Nanobody design against the acetyltransferase WcaF

The target is the colanic acid biosynthesis acetyltransferase WcaF from Bacteroides, possibly a single domain of it.

Target sequence: MVRLFGAKIDWNVSLHPTVTIDYPWNLEMKDRSSLGEHCWAYAMASISIGKLSCIGKDVYLLTGSHDIEKNTFDLVTKPIVIGDGCWIATASTVLPNVTIGDYSVIGANSVVCKNVDSYCVVGGNPAKFIKKRIIKE

Starting nanobody, numbered sequentially along the chain: QVQLQESGGGLVQAGGSLRLSCAASGSISRSSIVTWYRQAPGKQREWVATMYGPRVIFYASSVEGRFTLSRDNAKNTVYLQMNSLKPEDTAVYYCNLEQGISEYWGQGTQVTVSS

Co-folded model of the target and the binder:
């Protein structure tokens, strides 16, 4: 594991040059994970991306949001955990305090505001369960 | 150094509409956070709406359904369309921009909604 601008990046990670990483010391990317074109890792709290996970283009990983229960705009920051072997499709948004379980798929243009179990396909805004992911040989 | 200028405030009757502009003197990054706040005399500053990049927008519950954020990348400007205005919306409205490690504030624009 090597460090790049303070981030914990395994050797075989792919980062598109257009990716924005804010607060990179809170980002960890495991082996063979990737961030696609124009992704934004807003890591005010920790972001962890498991091995073999493919983050599609224009995906936002947002660990900071406003406390919707207050009009005074208190910033709430909570981590994002993306498991191993996940596929997060184009233009999806992952909100604070979300764990995406291993081998799950997030459909394009989705907004993920709740945890996603392993081996699930979810999609939409807000993202909802579509089906179990079946991995074929 | 980026400078922000709000405009579009004024006096309007209840039920009316206004469009506020927040114009930046330089480029607004694709990975920027633009927030509108408002503050009435003697009250705490109140969050109105936030735009993360060009795509992700959140609104305070008091304005959701009535206010709409948008941006024009060619003009480096963010707009707040305010419809169905109420006297409670009377305040000085401020634009805030965060990009990179920098934060910028506008000077504010007055909105007054008469009954």
């Amino acid at each position: 594991m090597v460090r790049l601008f303070g981030a914990k990046i395994d050797w075989n990670v792919s980062l598109h040059p257009t990716v924005t990483i804010d607060y990179p010391w809170n980002l960890e990317m495991k082996d063979r994970s990737s961030l696609g074109e124009h992704c934004w890792a807003y890591a005010m709290a920790s972001i962890s991306i498991g091995k073999l996970s493919c983050i599609g283009k224009d995906v936002y990983l947002l660990t900071g949001s406003h406390d919707i229960e207050k009009n005074t705009f208190d910033l709430v920051t909570k981590p994002i955990v993306i498991g191993d072997g996940c596929w997060i499709a184009t233009a999806s948004t992952v909100l604070p305090n979300v764990t995406i379980g291993d081998y799950s798929v997030i459909g394009a243009n989705s907004v993920v505001c709740k945890n996603v179990d392993s081996y699930c396909v979810v999609g939409g805004n807000p993202a909802k369960f579509i089906k179990k992911r079946i991995i074929k040989e | 150094q980026v400078q922000l200028q709000e405009s579009g405030g004024g006096l309007v009757q209840a039920g009316g509409s206004l469009r506020l502009s927040c114009a930046a003197s330089g480029s607004i990054s694709r990975s920027s956070i633009v927030t509108w706040y408002r503050q009435a005399p003697g009250k705490q500053r109140e969050w109105v709406a936030t735009m993360y990049g060009p795509r992700v927008i959140f609104y305070a519950s008091s304005v959701e359904g009535r206010f709409t954020l948008s941006r024009d990348n060619a003009k480096n400007t963010v707009y707040l369309q305010m419809n169905s205005l109420k006297p409670e919306d009377t305040a000085v409205y401020y634009c805030n921009l965060e990009q990179g490690i920098s934060e910028y504030w506008g000077q504010g624009t007055q909105v007054t909604v008469s009954s």

All structures and binding outcomes here are computed predictions, not measurements.

Step 1. The starting nanobody, the initial template, receives p.Thr35Ser in CDR1 and p.Tyr52Ile in CDR2. By the model, it becomes far less likely to bind. Binder Thr35 has no steady contact in the template, but Tyr52 rests against target Trp40 and Leu62 and hydrogen-bonds to the Gly64 backbone. Isoleucine lacks both the ring and the hydroxyl, which may be why no reliable complex emerges, although either replacement could contribute.

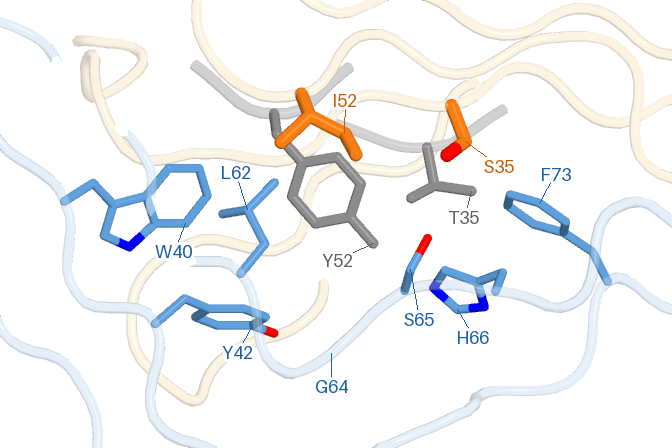
The replacements p.Tyr52Ile and p.Thr35Ser near target Trp40, Leu62, Gly64 and Phe73, with old side chains gray, new ones orange and target residues blue. Dashes in these pictures mark polar contacts in a single prediction; the description keeps to bonds found in a majority of the models.

Step 2. With p.Ile33Val in CDR1 and p.Gly53Ser in CDR2, predicted binding is much less likely. In the template, Ile33 lies against target Trp40 and Tyr42, while Gly53 grazes Trp40 and Tyr60. Valine may leave a gap, or serine may crowd the turn, but the variant's placement is too uncertain to tell.

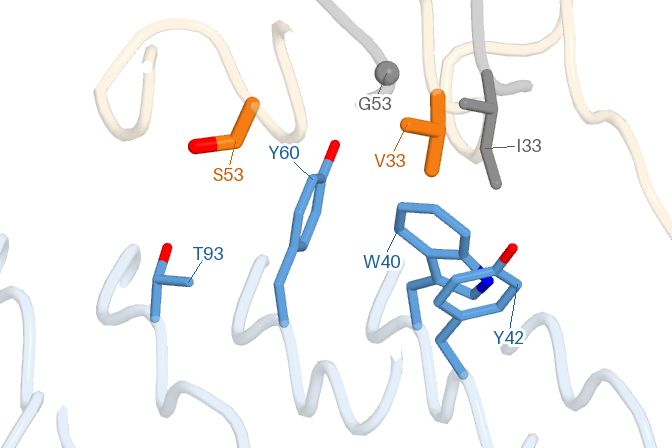
The replacements p.Ile33Val and p.Gly53Ser beside target Trp40, Tyr42 and Tyr60.

Step 3. Pairing p.Thr35Ile with p.Arg55Tyr in CDR2 makes the nanobody far less likely to bind in the model. Binder Arg55 lies along target Tyr60 and Ala91, hydrogen-bonding to Thr93 and the backbones of Asp58 and Ala91. A long, rigid tyrosine probably cannot reproduce this network, though Ile35 may also matter. No dependable pose is found, and the template stays.

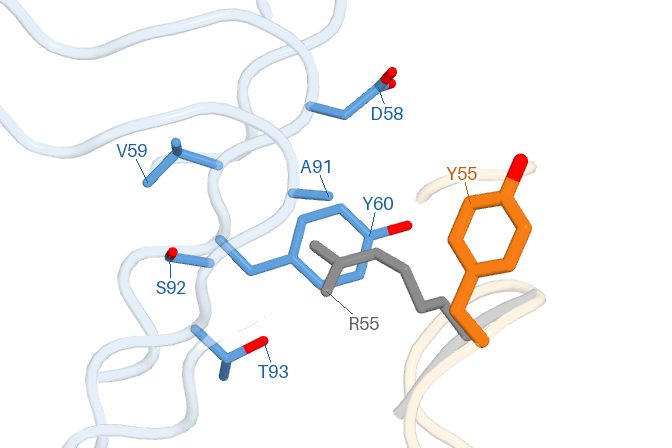
The replacement p.Arg55Tyr among target Asp58, Tyr60, Ala91 and Thr93.

Step 4. On its own, p.Ile33Phe lowers the modelled likelihood of binding. Phenylalanine meets the same target rings as isoleucine, Trp40 and Tyr42, but binder Tyr52 loses its packing against Trp40. The extra bulk seems to disturb a neighbor without reaching any new partner.

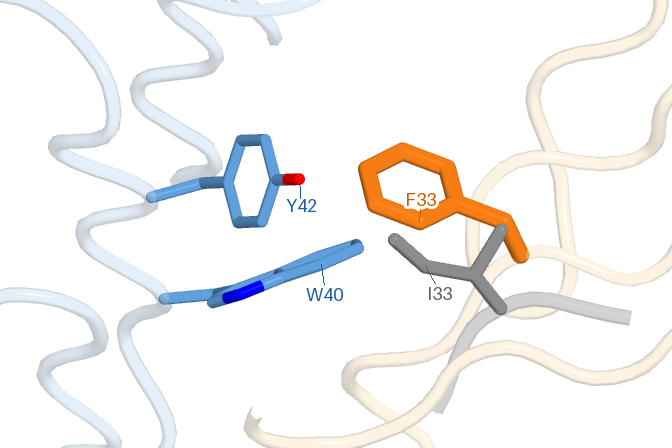
The replacement p.Ile33Phe against target Trp40 and Tyr42.

Step 5. Two CDR2 replacements, p.Pro54Ile and p.Val56Thr, give a design the model finds more likely to bind. Pro54 only brushes target Tyr60, whereas Ile54 forms a backbone hydrogen bond to it. Thr56, shaped much like valine, keeps the packing against target Tyr60 and Thr93 and adds a hydrogen bond to Thr93. Binder Arg55 trades its bond to Thr93 for one to Tyr60, and binder Tyr52 leaves Trp40 while gaining a bond to Ser65. The loop's polar groups appear better matched, though neither replacement can be credited alone. Both enter the template.

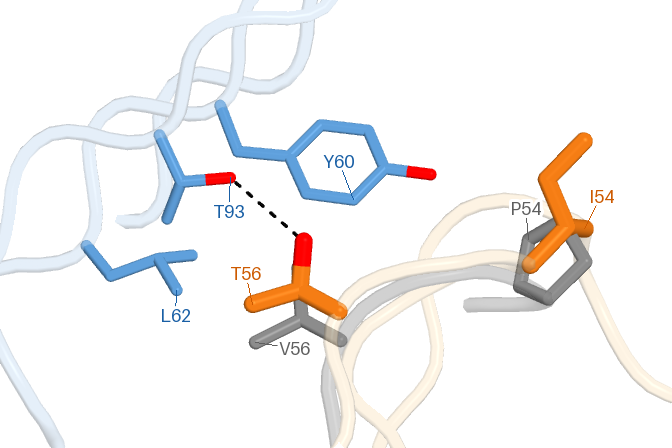
The replacements p.Pro54Ile and p.Val56Thr near target Tyr60, Leu62 and Thr93.

Step 6. The variant with p.Ser31Arg in CDR1 and p.Gly100Phe in CDR3 is predicted to be less likely to bind. Ser31 hydrogen-bonds to target Thr20 and nestles against it and Trp40. Arg31 gives up that bond, reaches target His38 and takes over the salt bridge to Asp58 from binder Arg30, so the arginines seem to compete. Phe100 holds no steady contact where glycine grazed target Asp22 and Tyr23. Binder Arg45 and Glu98 gain contacts with target Phe73 and Tyr42, respectively, while binder Phe58 loses Ile68.

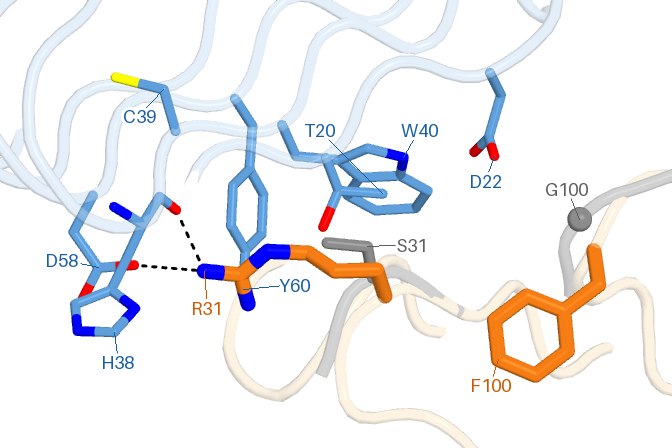
The replacements p.Ser31Arg and p.Gly100Phe with target Thr20, Asp22, His38, Trp40 and Asp58.

Step 7. A single CDR2 replacement, p.Phe58Trp, leaves binding far less likely, according to the model. Binder Phe58 sits against the hydrophobic side chains of target Ile68 and Leu95. No trustworthy complex is predicted with tryptophan, suggesting that this patch cannot accommodate the larger double ring.

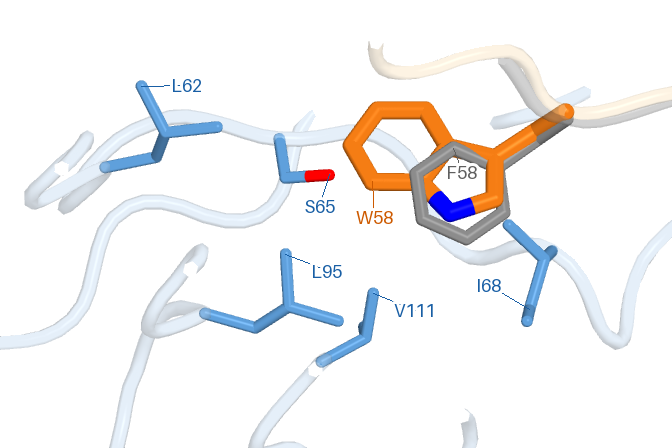
The replacement p.Phe58Trp, laid onto the template's pose, near target Ile68, Leu95 and Val111.

Step 8. The model rates p.Arg55His as more likely to bind. Histidine keeps arginine's packing against target Tyr60 and Ala91 and its hydrogen bonds to Tyr60 and the Asp58 backbone, while dropping those to the Ala91 and Ser92 backbones. Binder Arg30 gains a hydrogen bond to target His38. A compact polar ring may hold the important contacts with less flexibility to lose. His55 is carried forward.

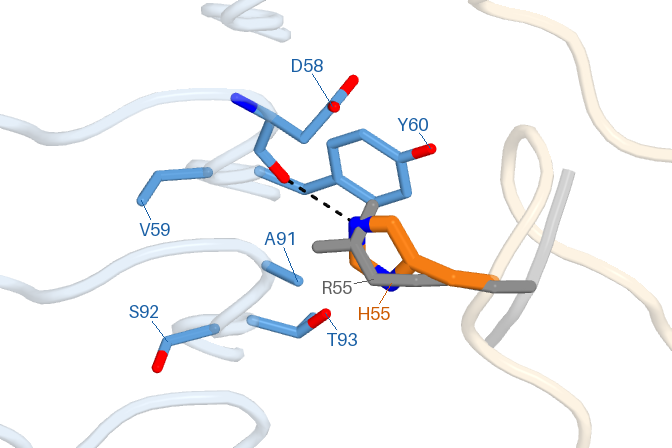
The replacement p.Arg55His among target Asp58, Tyr60, Ala91 and Ser92.

Step 9. Introducing p.Ser31Asn together with the reversion p.Ile54Pro makes computed binding less likely. Asn31 retains serine's contacts and adds hydrogen bonds to target Tyr60 and the His38 backbone. Pro54, which has no backbone NH, loses isoleucine's bond to Tyr60. Binder Arg30 also loses its bond to His38, and binder Tyr52 its packing against Ser65 and its bond to the His66 backbone. These losses appear to outweigh the gains.

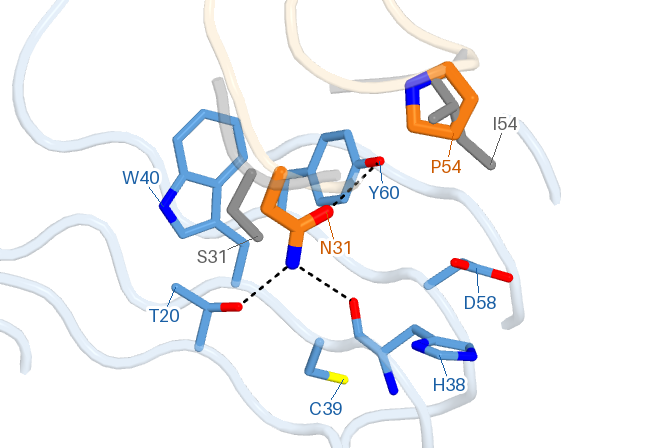
The replacements p.Ser31Asn and p.Ile54Pro near target Thr20, His38, Trp40 and Tyr60.

Step 10. After p.Ser32Gly in CDR1 and p.Tyr52Leu, the nanobody is much less likely to bind, by the model. Binder Ser32 only skims target Trp40, but Tyr52 in this template packs against Trp40, Leu62 and Ser65 and hydrogen-bonds to Ser65 and His66. Leucine cannot supply those side-chain bonds, and glycine may loosen CDR1. Either could explain why the model cannot place the variant reliably.

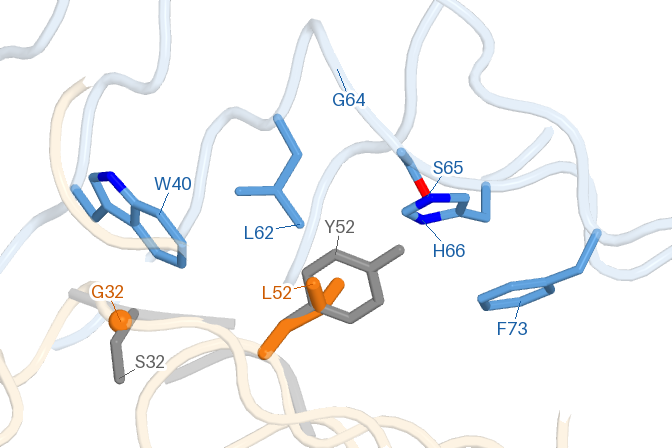
The replacements p.Tyr52Leu and p.Ser32Gly, laid onto the template's pose, near target Trp40, Leu62, Ser65 and His66.

Step 11. Combining p.Ser31His with p.Gly53Glu sharply reduces the predicted chance of binding. Both enlarge small binder residues next to target Trp40, with Ser31 also bonded to Thr20 and Gly53 close to Tyr60. Crowding is a plausible cause, as is an acidic side chain poorly suited to this spot, but there is no credible pose to check.

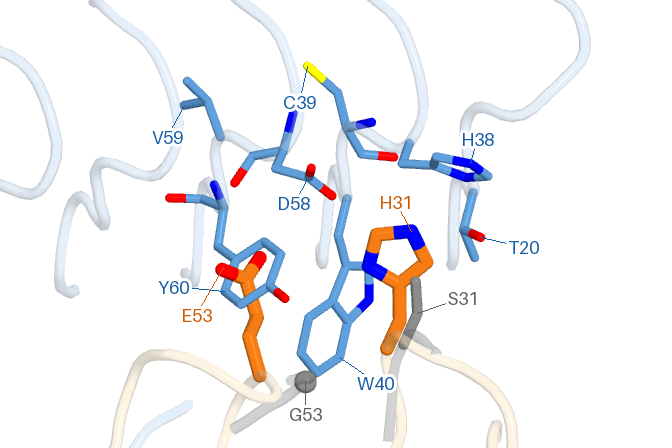
The replacements p.Ser31His and p.Gly53Glu, laid onto the template's pose, near target Thr20, Trp40, Asp58 and Tyr60.

Step 12. The model judges p.Arg30Tyr in CDR1 plus p.Thr50Met in CDR2 far less likely to bind. Binder Arg30 packs and hydrogen-bonds with target His38 and forms a salt bridge with Asp58, while Thr50 touches target Phe73. Tyrosine removes the positive charge, and methionine may be too long for its space. The pose becomes uncertain, and the two effects cannot be separated.

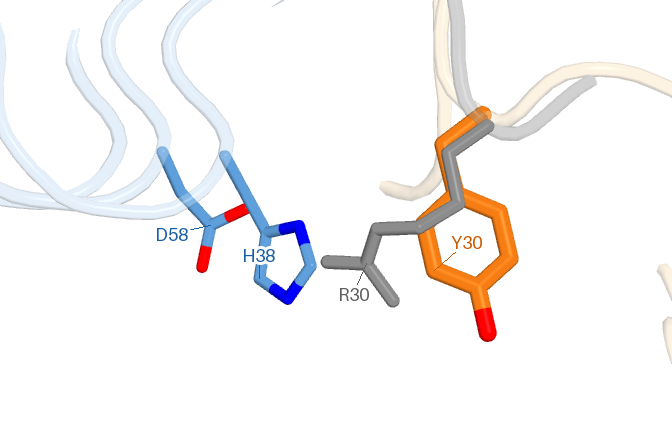
The replacement p.Arg30Tyr, laid onto the template's pose, beside target His38 and Asp58.

Step 13. With p.Gly53Trp and p.Thr56Ser, binding is much less likely in the prediction. Binder Thr56 packs against and hydrogen-bonds to target Thr93, and serine keeps its hydroxyl but lacks its methyl. Tryptophan adds great bulk where glycine lies close to target Trp40 and Tyr60. No firm pose results. The three substitutions at position 53 so far fit a need for glycine, though each has a companion replacement.

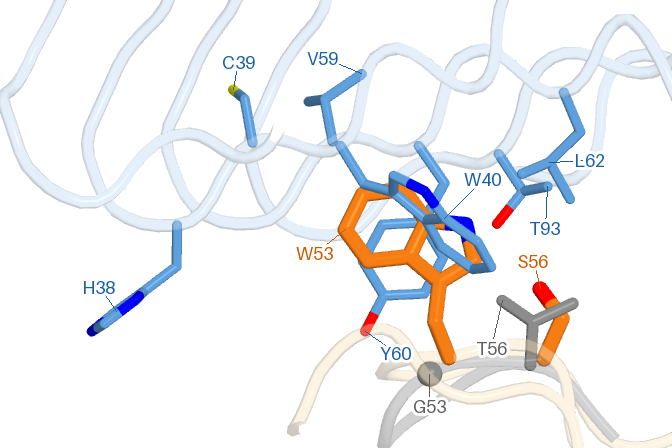
The replacements p.Thr56Ser and p.Gly53Trp, laid onto the template's pose, near target Trp40, Tyr60 and Thr93.

Step 14. Together, p.Ser31Trp and the CDR3 replacement p.Ile101Ser yield a design modelled as less likely to bind. Trp31 covers target Thr20, His38 and Trp40 and bonds to the His38 backbone, but serine's bond to Thr20 disappears, as does binder Arg30's bond to His38. Ser101 hardly reaches target Tyr23, against which isoleucine packs. Both loops may pay a price.

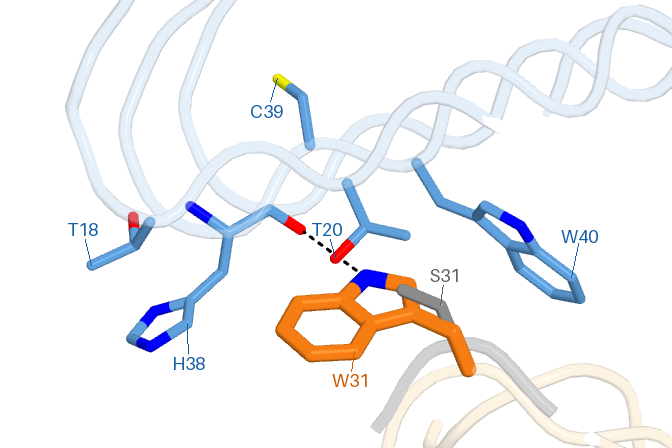
The replacement p.Ser31Trp beside target Thr20, His38 and Trp40.

Step 15. The pair p.Ile33Leu and p.Tyr52Ile is far less likely to bind, by the model. Leucine changes the branching of the side chain that fits against target Trp40 and Tyr42, and Ile52 cannot make tyrosine's side-chain bonds to Ser65 and His66. As in steps 1 and 10, no convincing complex forms without binder Tyr52, which points to it as a shared cause without isolating it.

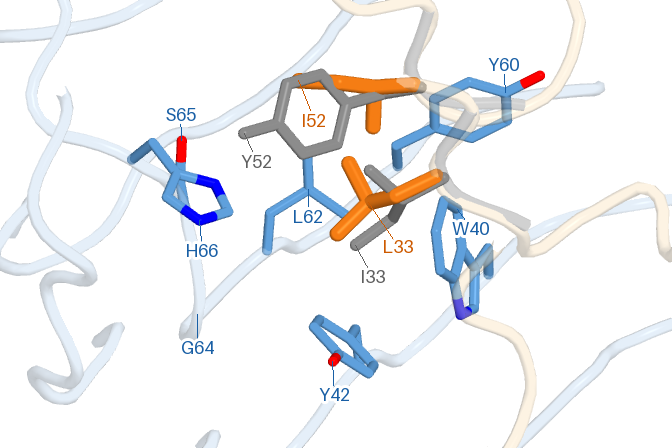
The replacements p.Tyr52Ile and p.Ile33Leu, laid onto the template's pose, near target Trp40, Tyr42, Ser65 and His66.

Step 16. Alone, p.Arg30Ser makes predicted binding far less likely. Serine is uncharged and probably too short to take over arginine's contacts with target His38 and Asp58, and the model settles on no reliable pose. Together with step 12, this suggests that the site needs both reach and positive charge.

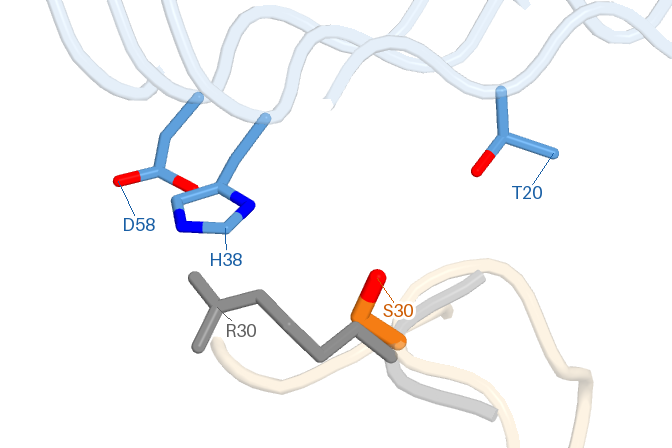
The replacement p.Arg30Ser, laid onto the template's pose, near target Thr20, His38 and Asp58.

Step 17. In CDR3, p.Gln99Arg and p.Ile101Arg make the nanobody more likely to bind, according to the model. Neither glutamine nor arginine at position 99 contacts the target steadily, and Arg101 packs against target Tyr23 as isoleucine does. The contacts therefore do not explain the gain. Added positive charge near target Asp22 might help, but no salt bridge is seen. Both replacements join the template.

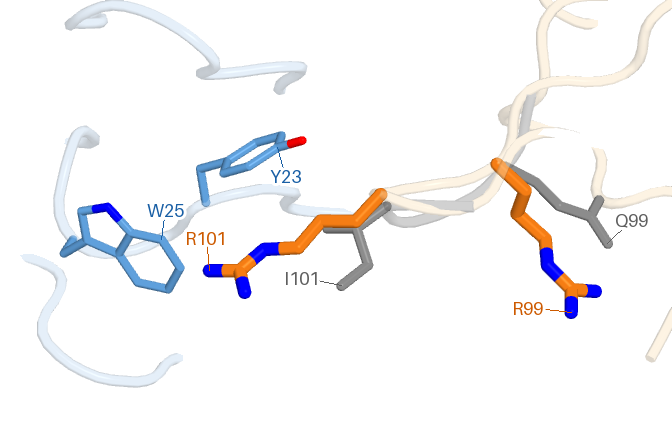
The replacements p.Ile101Arg and p.Gln99Arg near target Tyr23 and Trp25.

Step 18. The reversion p.His55Arg is less likely to bind in the model. Arginine keeps histidine's contacts and regains hydrogen bonds to the backbones of target Ala91 and Ser92, while binder Phe58 loses its packing against target Val111. As in step 8, the extra bonds bring no advantage, perhaps because the longer side chain shifts how CDR2 sits. His55 stays.

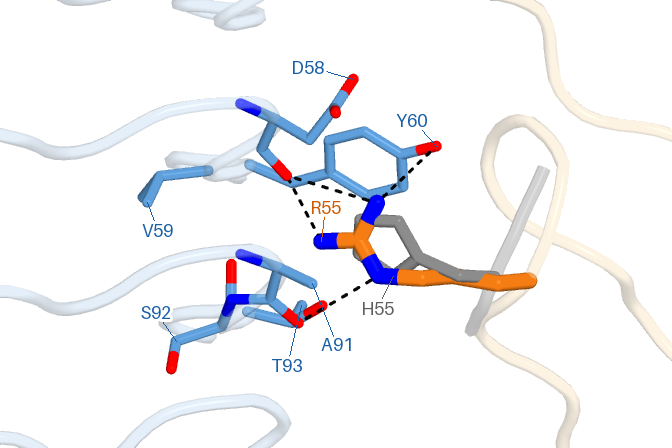
The replacement p.His55Arg among target Asp58, Tyr60, Ala91 and Ser92.

The best design is the template from step 17, carrying p.Pro54Ile, p.Arg55His, p.Val56Thr, p.Gln99Arg and p.Ile101Arg. The model places it confidently and finds it far more likely to bind than the starting nanobody.

Final sequence: QVQLQESGGGLVQAGGSLRLSCAASGSISRSSIVTWYRQAPGKQREWVATMYGIHTIFYASSVEGRFTLSRDNAKNTVYLQMNSLKPEDTAVYYCNLERGRSEYWGQGTQVTVSS

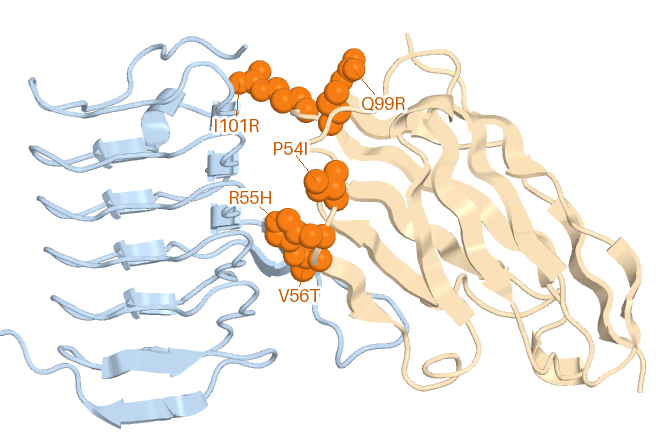
The whole final complex, with the target pale blue, the binder pale orange and side chains that differ from the start as orange spheres.

Against this target, the predictions favor an interface carried mainly by CDR1 and CDR2. In CDR1 they favor a long, positive Arg30 for target His38 and Asp58, a small Ser31 bonded to Thr20, and Ile33 fitted against Trp40 and Tyr42. In CDR2 they favor Tyr52, whose ring and hydroxyl suit target Leu62, Ser65 and His66, followed by Gly53. Next come Ile54, with its backbone bonded to target Tyr60, a compact polar His55 against Tyr60 and Ala91, and Thr56 bonded to Thr93. Binder Phe58 covers the hydrophobic patch of target Ile68, Leu95 and Val111, while binder Thr35, Trp47 and Thr50 surround target Phe73. In CDR3, the arginines at 99 and 101 are favored as a pair, the latter resting against target Tyr23.

The clearest things to avoid, by the model, are removing Arg30, enlarging the side chain at 33 or 58, and returning to arginine at 55. Larger residues at 31 and 53, aliphatic residues at 52 and proline at 54 also look unfavorable, though that evidence comes only from paired replacements. Extra hydrogen bonds do not by themselves improve the predictions, especially when neighboring contacts are lost.